Client: The target is a DUF6950 family protein from Pantoea.

Target sequence: MMKNIIHIIKTTEEAINTPYEIGTNDCNIIVLKLIDRICGTEYEKLAVGQYTSITAGKKLFKKNGFKNLEDMVKRHCVEVDTPIYGDIYIGGLNASIFLHGSYIEVDHELHKFKSVQVPAGLTGKIYRIKIDKEITTWADQVHLAY

Starting binder: NNKFVFLSLRRIDRAPKLSPNSRRLARQVAVEMAEYASPKELKAGIAMEKAIDKGDDKAYQKAFRKLSKEVKLLVRLFNKVLESQ

Structure prediction before any mutation:
Amino acid sequence: MMKNIIHIIKTTEEAINTPYEIGTNDCNIIVLKLIDRICGTEYEKLAVGQYTSITAGKKLFKKNGFKNLEDMVKRHCVEVDTPIYGDIYIGGLNASIFLHGSYIEVDHELHKFKSVQVPAGLTGKIYRIKIDKEITTWADQVHLAY
Amino acid sequence: NNKFVFLSLRRIDRAPKLSPNSRRLARQVAVEMAEYASPKELKAGIAMEKAIDKGDDKAYQKAFRKLSKEVKLLVRLFNKVLESQ
Repeated sequence: MMKNIIHIIKTTEEAINTPYEIGTNDCNIIVLKLIDRICGTEYEKLAVGQYTSITAGKKLFKKNGFKNLEDMVKRHCVEVDTPIYGDIYIGGLNASIFLHGSYIEVDHELHKFKSVQVPAGLTGKIYRIKIDKEITTWADQVHLAY
Repeated sequence: NNKFVFLSLRRIDRAPKLSPNSRRLARQVAVEMAEYASPKELKAGIAMEKAIDKGDDKAYQKAFRKLSKEVKLLVRLFNKVLESQ
């Protein structure tokens, strides 16, 4: 069994409980943080505190060899049709993380993230972090399932 | 700890209107709690499940306070999923 639930909870709770701020607690940073925690990468170090505008953030990705956030996501994720807890949403200018029946969205009036019910008819793409689990996890899961 | 997992899975099975996705998530959370929690926290988790069976809120809260921040977060998600029906 993957131990990803705690990483998803920690990342999304931190996002909701910290003021929204481009370059430190924005849609890019929360997605990179989740990927880092699950995959063991170090993308957050490249980005946190390194930009203060959307345009500067795009330049930062390109400077580090990535076309955009979605390019970084694709390197660690597979595209899926239906979201589950912890999947990543990429749609237009928005990025988010799916929760249980909800996802995180910016409240522009309060300058913070909030959990909102997933609307019908999302047009963006849904990405699931690839999990390179060994066969030993299968043995544990079979036992616990029955 | 098999006893904590057994009690958690039993509560999942007894939840009246869980969707397949909610049941899957609740099972995953229960397993992750059992793997993440220390032995002392697993003992507290067992006490919490017993307190639920007895309707003993004081015993529940006493055991819950013994949990780390991370295990408390897992417990809160587990309960939220069971309540979503």

Consultant: All structures and binding outcomes here are computed predictions, not measurements.

Client: What happens when binder Val31 goes to Asn, Glu32 to Gln and Tyr36 to Arg?

Consultant: The design ranks far lower, with no reliable placement. Of these helix 2 residues, only Glu32 starts with steady contacts, hydrogen bonding to the backbone of target Asn4, Ile5 and Ile6. A negative charge suits the start of a helix, so neutral Gln may hold less well.

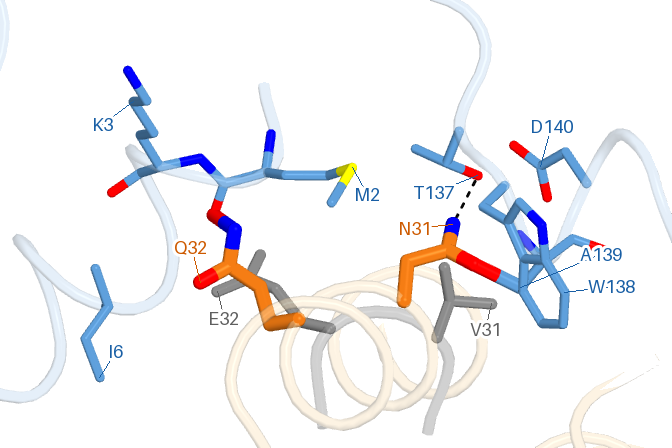
Glu32 to Gln and Val31 to Asn near target Lys3, Ile6 and Trp138, with old side chains gray, new ones orange and target residues blue. Only one of the repeated predictions is pictured each time, with dashes for its possible hydrogen bonds; a bond that most other predictions lack is treated as absent in the text.

Client: And Arg27 to Ile, Glu70 to Leu and Val81 to Trp?

Consultant: It is a far poorer predicted binder, and its position is uncertain. On helix 5, Leu cannot keep Glu70's salt bridge to target Lys10, and Trp may crowd target His100, where Val81 rests.

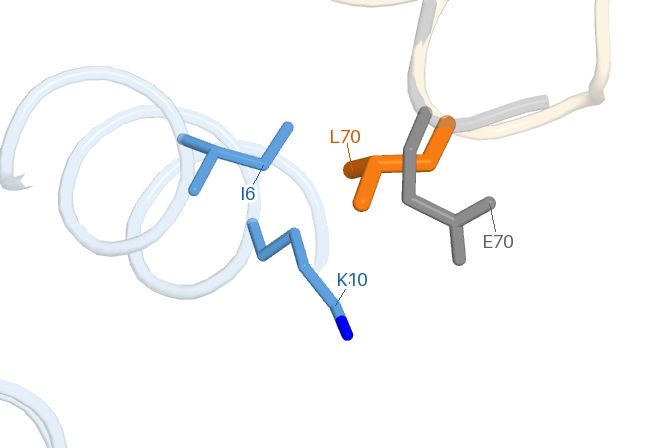
Glu70 to Leu, overlaid on the earlier pose, beside target Ile6 and Lys10.

Client: What about Val5 to Trp with Leu77 to Tyr?

Consultant: The modelled interface deteriorates sharply, leaving no dependable arrangement. Val5, in a loop, has no steady contact, but Leu77 on helix 5 lies against target Ile9 and Tyr85. A larger, more polar ring may not fit there.

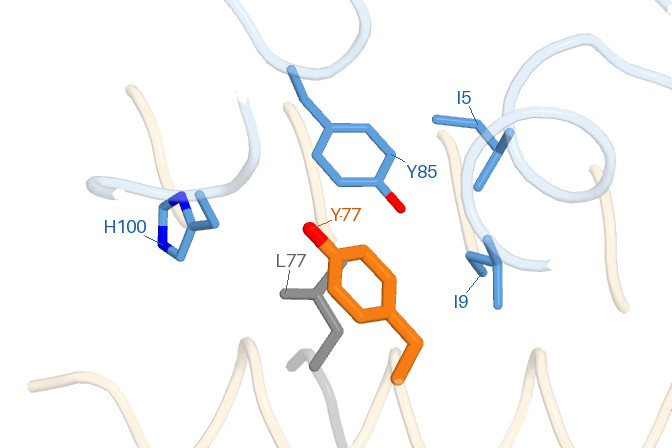
Leu77 to Tyr among target Ile5, Ile9, Tyr85 and His100.

Client: How do Leu9 to Phe, Glu32 to Asp and Leu74 to Trp fare?

Consultant: They are predicted to be strongly deleterious, and docking is unresolved. Asp keeps the charge but may fall short of the target backbone. Trp may overfill Leu74's place against target Ile5 and Ile6.

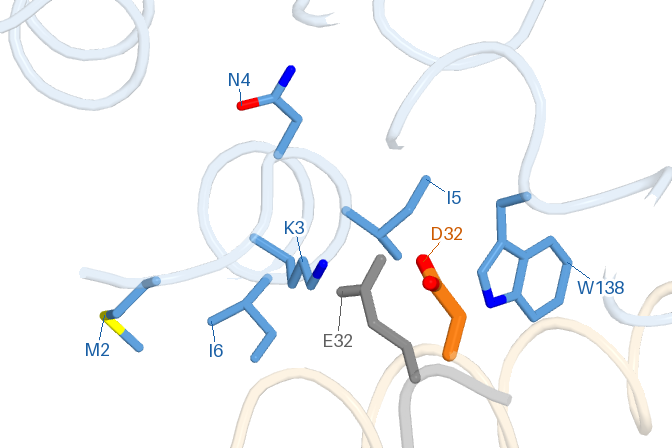
Glu32 to Asp beside target Lys3, Asn4, Ile5 and Ile6.

Client: Suppose Glu32 becomes Leu and Leu73 becomes Phe?

Consultant: That ranks much lower, without a trustworthy pose. A leucine side chain cannot make Glu32's hydrogen bonds, and Phe may disturb helix 5 where Leu73 meets target Ile9 and Glu13.

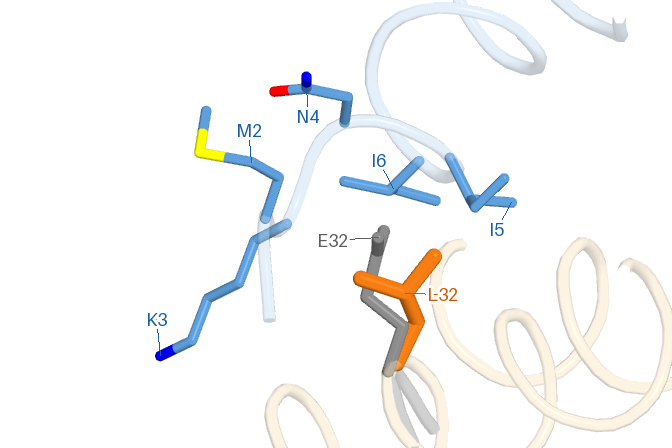
Glu32 to Leu, overlaid on the earlier pose, near target Asn4, Ile5 and Ile6.

Client: What does Gln28 to Arg with Glu32 to Val do?

Consultant: It gives a much poorer predicted binder. Gln28 sits against target Ile5, which Arg only grazes. Val32 meets target Met2 and Ile6 without the hydrogen bonds. The binder shifts, gaining contacts with target Tyr146 and Met2 but losing Glu70's with Ile6 and Leu74's with Ile5. The new packing apparently cannot compensate.

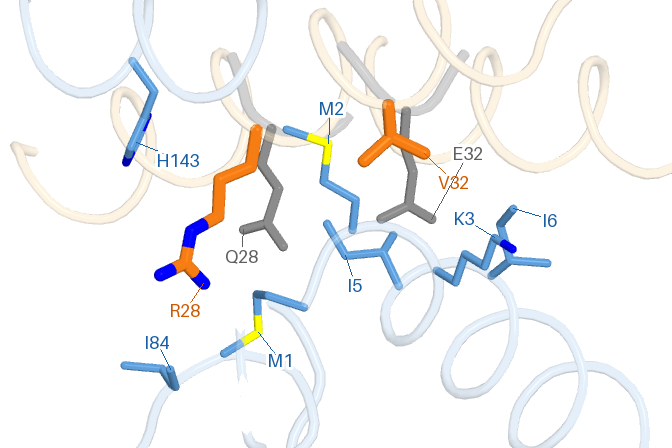
Glu32 to Val and Gln28 to Arg near target Met2, Ile5 and Ile6.

Client: And Glu35 to Met, Tyr36 to Lys and Leu77 to Ala?

Consultant: The rank falls steeply, with no credible placement. Glu35 only brushes target Met1, so a likelier cause is Ala leaving a gap against target Ile9 and Tyr85. Lys36 might also repel target Lys3.

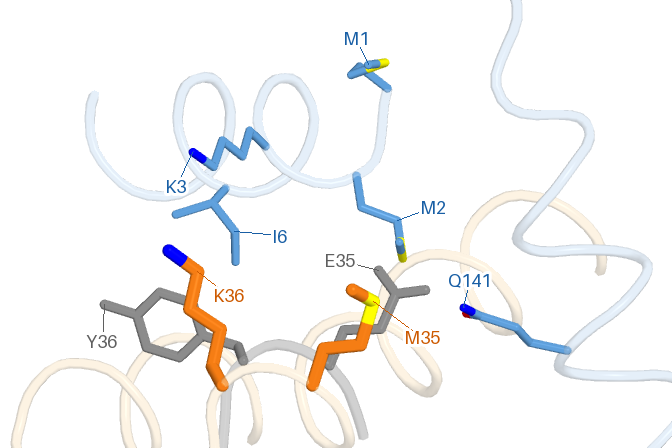
Glu35 to Met and Tyr36 to Lys near target Met1 and Lys3.

Client: What about Phe6 to Tyr and Ala34 to His?

Consultant: The modelled interface improves, making this the current lead. Neither loop position 6 nor helix 2 position 34 steadily touches the target before or after, so contacts do not explain the gain.

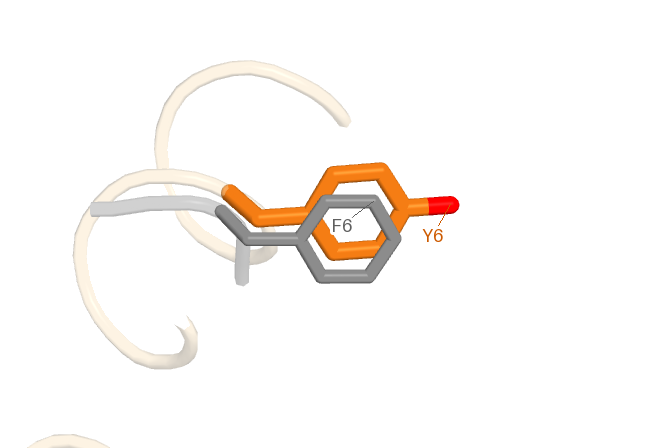
Phe6 to Tyr, with no target residue close enough to draw.

Client: From there, what about Ile12 to Val, Ala26 to Leu and Tyr36 to Val?

Consultant: This ranks higher and becomes the current lead. Positions 12 and 26 make no steady target contact. Tyr36, by now touching target Lys3, gives way to a Val nestled against Met1, Lys3 and Ile6. Binder Glu70 adds a salt bridge to Lys3, Leu73 trades target Ile6 for Lys10, and Ser84 loses its hydrogen bond to target His100. Compact, nonpolar Val may fit better, though the step does not isolate it.

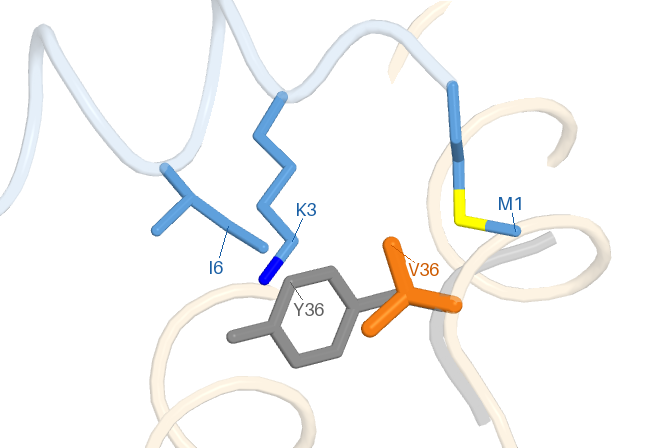
Tyr36 to Val, with the old binder overlaid on the new pose, beside target Met1, Lys3 and Ile6.

Client: How about Ser22 to Ala, Leu25 to Tyr and Glu70 to Gln?

Consultant: The changes are predicted to be highly deleterious, and the pose is unreliable. Ala lacks the hydroxyl that bonds Ser22 to target His100, Tyr may crowd Leu25's spot against target Tyr85 and His100, and Gln cannot form salt bridges with target Lys3 and Lys10.

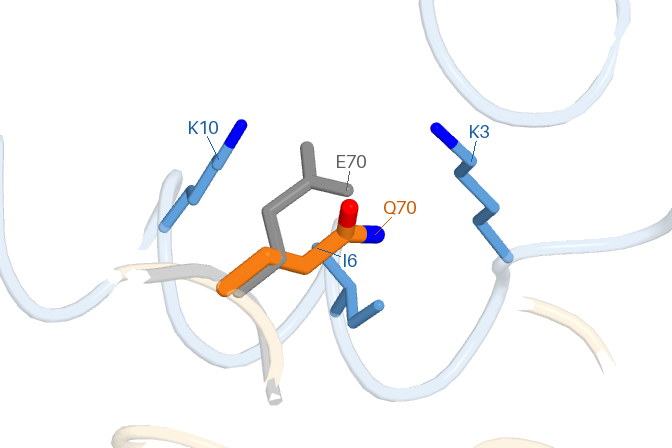
Glu70 to Gln, overlaid on the earlier pose, near target Lys3, Ile6 and Lys10.

Client: And Ser22 to Gln, Leu25 to Trp and Glu35 to Val?

Consultant: This ranks far below the current lead, with no settled docking. Glu35 is peripheral, so the trouble may be the extra bulk at 22 and 25, where helix 2 meets target His100.

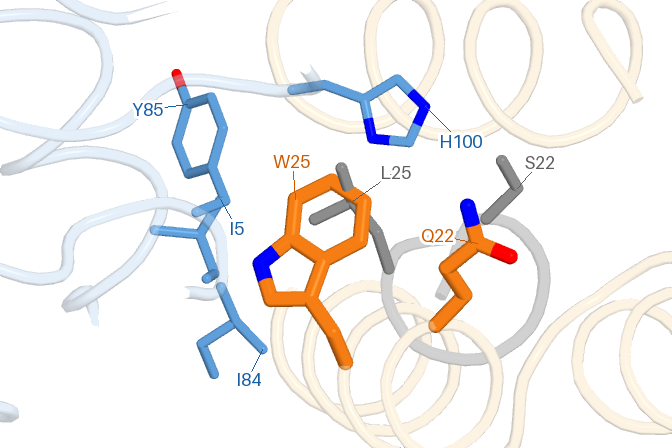
Leu25 to Trp and Ser22 to Gln near target Tyr85 and His100.

Client: What follows from Ile46 to Val and Tyr60 to Lys?

Consultant: A poorer predicted binder, although Glu32 and Glu35 gain contact with target Met2. Neither changed position, on helices 3 and 4, steadily touches the target. Contacts leave the drop unexplained, but the binder's own packing may suffer.

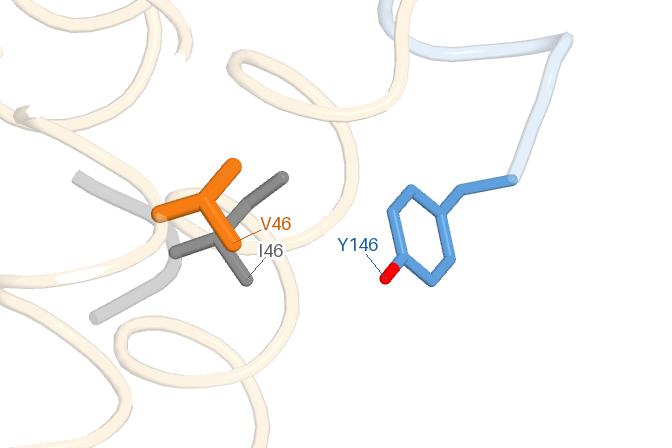
Ile46 to Val, shown with target Tyr146.

Client: What about Leu9 to Ile, Glu35 to Lys and Leu77 to Pro?

Consultant: The modelled interface deteriorates badly, and placement becomes doubtful. Proline is the natural suspect, since it tends to disrupt helices and removes the leucine facing target Ile9 and Tyr85.

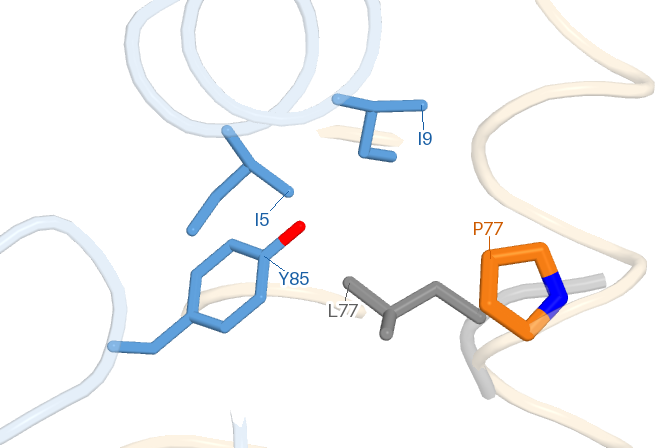
Leu77 to Pro, overlaid on the earlier pose, near target Ile5, Ile9 and Tyr85.

Client: And Leu9 to Lys, Glu32 to Gln and Glu70 to Asp?

Consultant: The design ranks much lower, with no convincing pose. Lys puts a charge where Leu9, on helix 1, now meets target Val142. Gln removes the charge at 32, and Asp may be too short to span target Lys3 and Lys10.

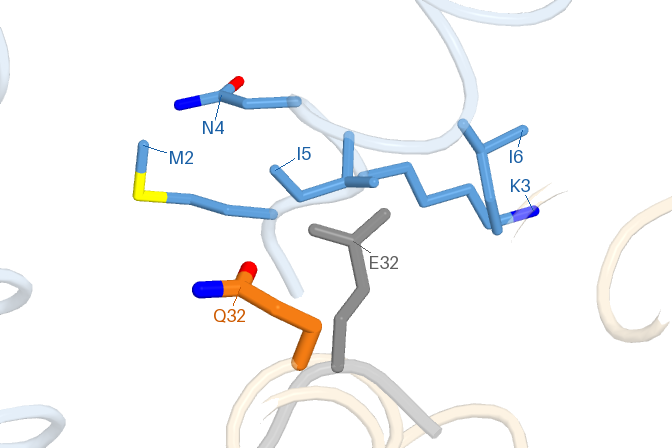
Glu32 to Gln, overlaid on the earlier pose, beside target Asn4, Ile5 and Ile6.

Client: How does Leu9 to Ile with Val36 to Gly do?

Consultant: It is predicted to be deleterious. Ile9 keeps the contact with target Val142, whereas Gly36 loses target Lys3 and Ile6 and only skims Met1. That suggests the valine side chain matters.

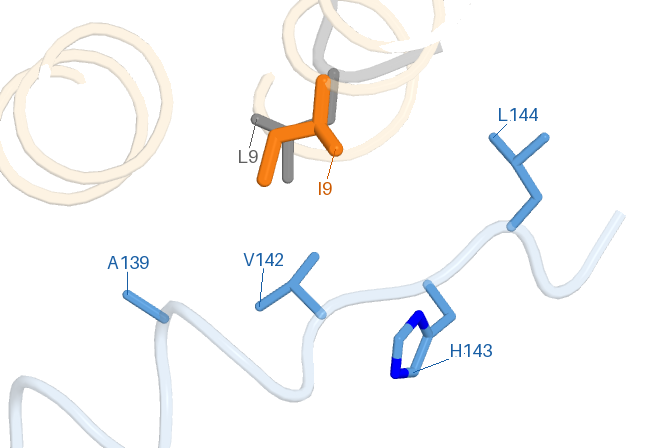
Leu9 to Ile near target Ala139 and Val142.

Client: What about Arg24 to Tyr, Val31 to Ile and Leu74 to Ile?

Consultant: It is a far poorer predicted binder. Tyr24 removes a positive charge near target Arg128 but nearly loses Arg24's contact with target Ile84. Ile31 keeps Val31's contact with target Trp138 and adds Ala139, while Ile74 keeps target Ile5 but loses Ile6. The lost packing may outweigh the gains.

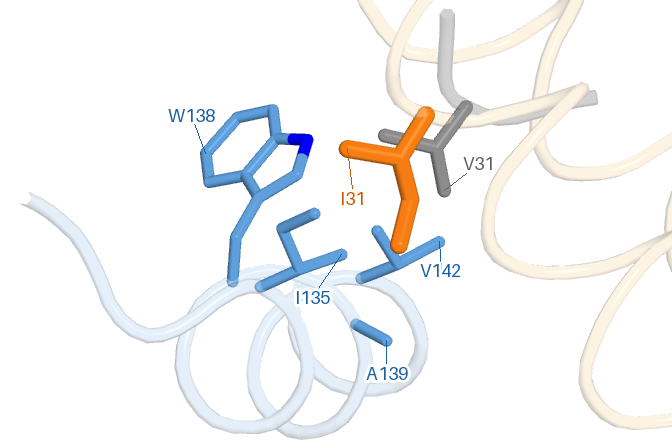
Val31 to Ile near target Trp138 and Ala139.

Client: Which design is best overall?

Consultant: The current lead, carrying Phe6 to Tyr, Ile12 to Val, Ala26 to Leu, Ala34 to His and Tyr36 to Val. It ranks far above the start, with a confidently predicted interface in which His34 now touches target Ala145.

Final binder: NNKFVYLSLRRVDRAPKLSPNSRRLLRQVAVEMHEVASPKELKAGIAMEKAIDKGDDKAYQKAFRKLSKEVKLLVRLFNKVLESQ

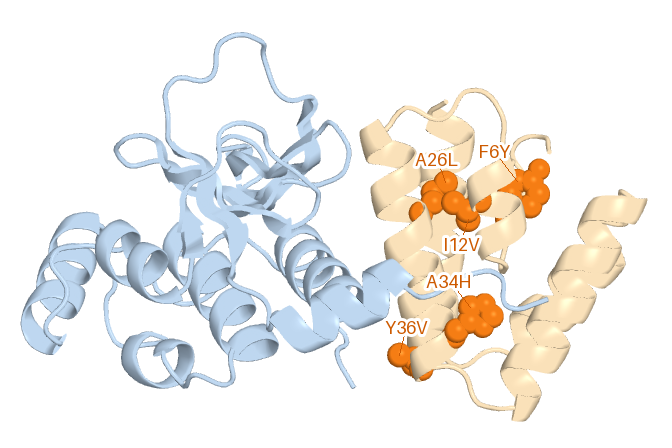
The final complex, with the target pale blue, the binder pale orange and changed side chains as orange spheres.

Client: So what does this target want?

Consultant: The predictions favor glutamate at binder position 32 for the backbone of target Asn4 to Ile6, and at 70 for target Lys3 and Lys10. They favor leucines at 25, 73, 74 and 77 against the patch around target Ile5, Ile6, Ile9 and Tyr85, compact Val36 by target Met1 and Lys3, and small Ser22 and Val81 at target His100. They disfavor replacing either glutamate, swapping those leucines for aromatic rings, and putting Ala or Pro at 77 or Gly at 36. Every step combines changes, so each preference is an inference.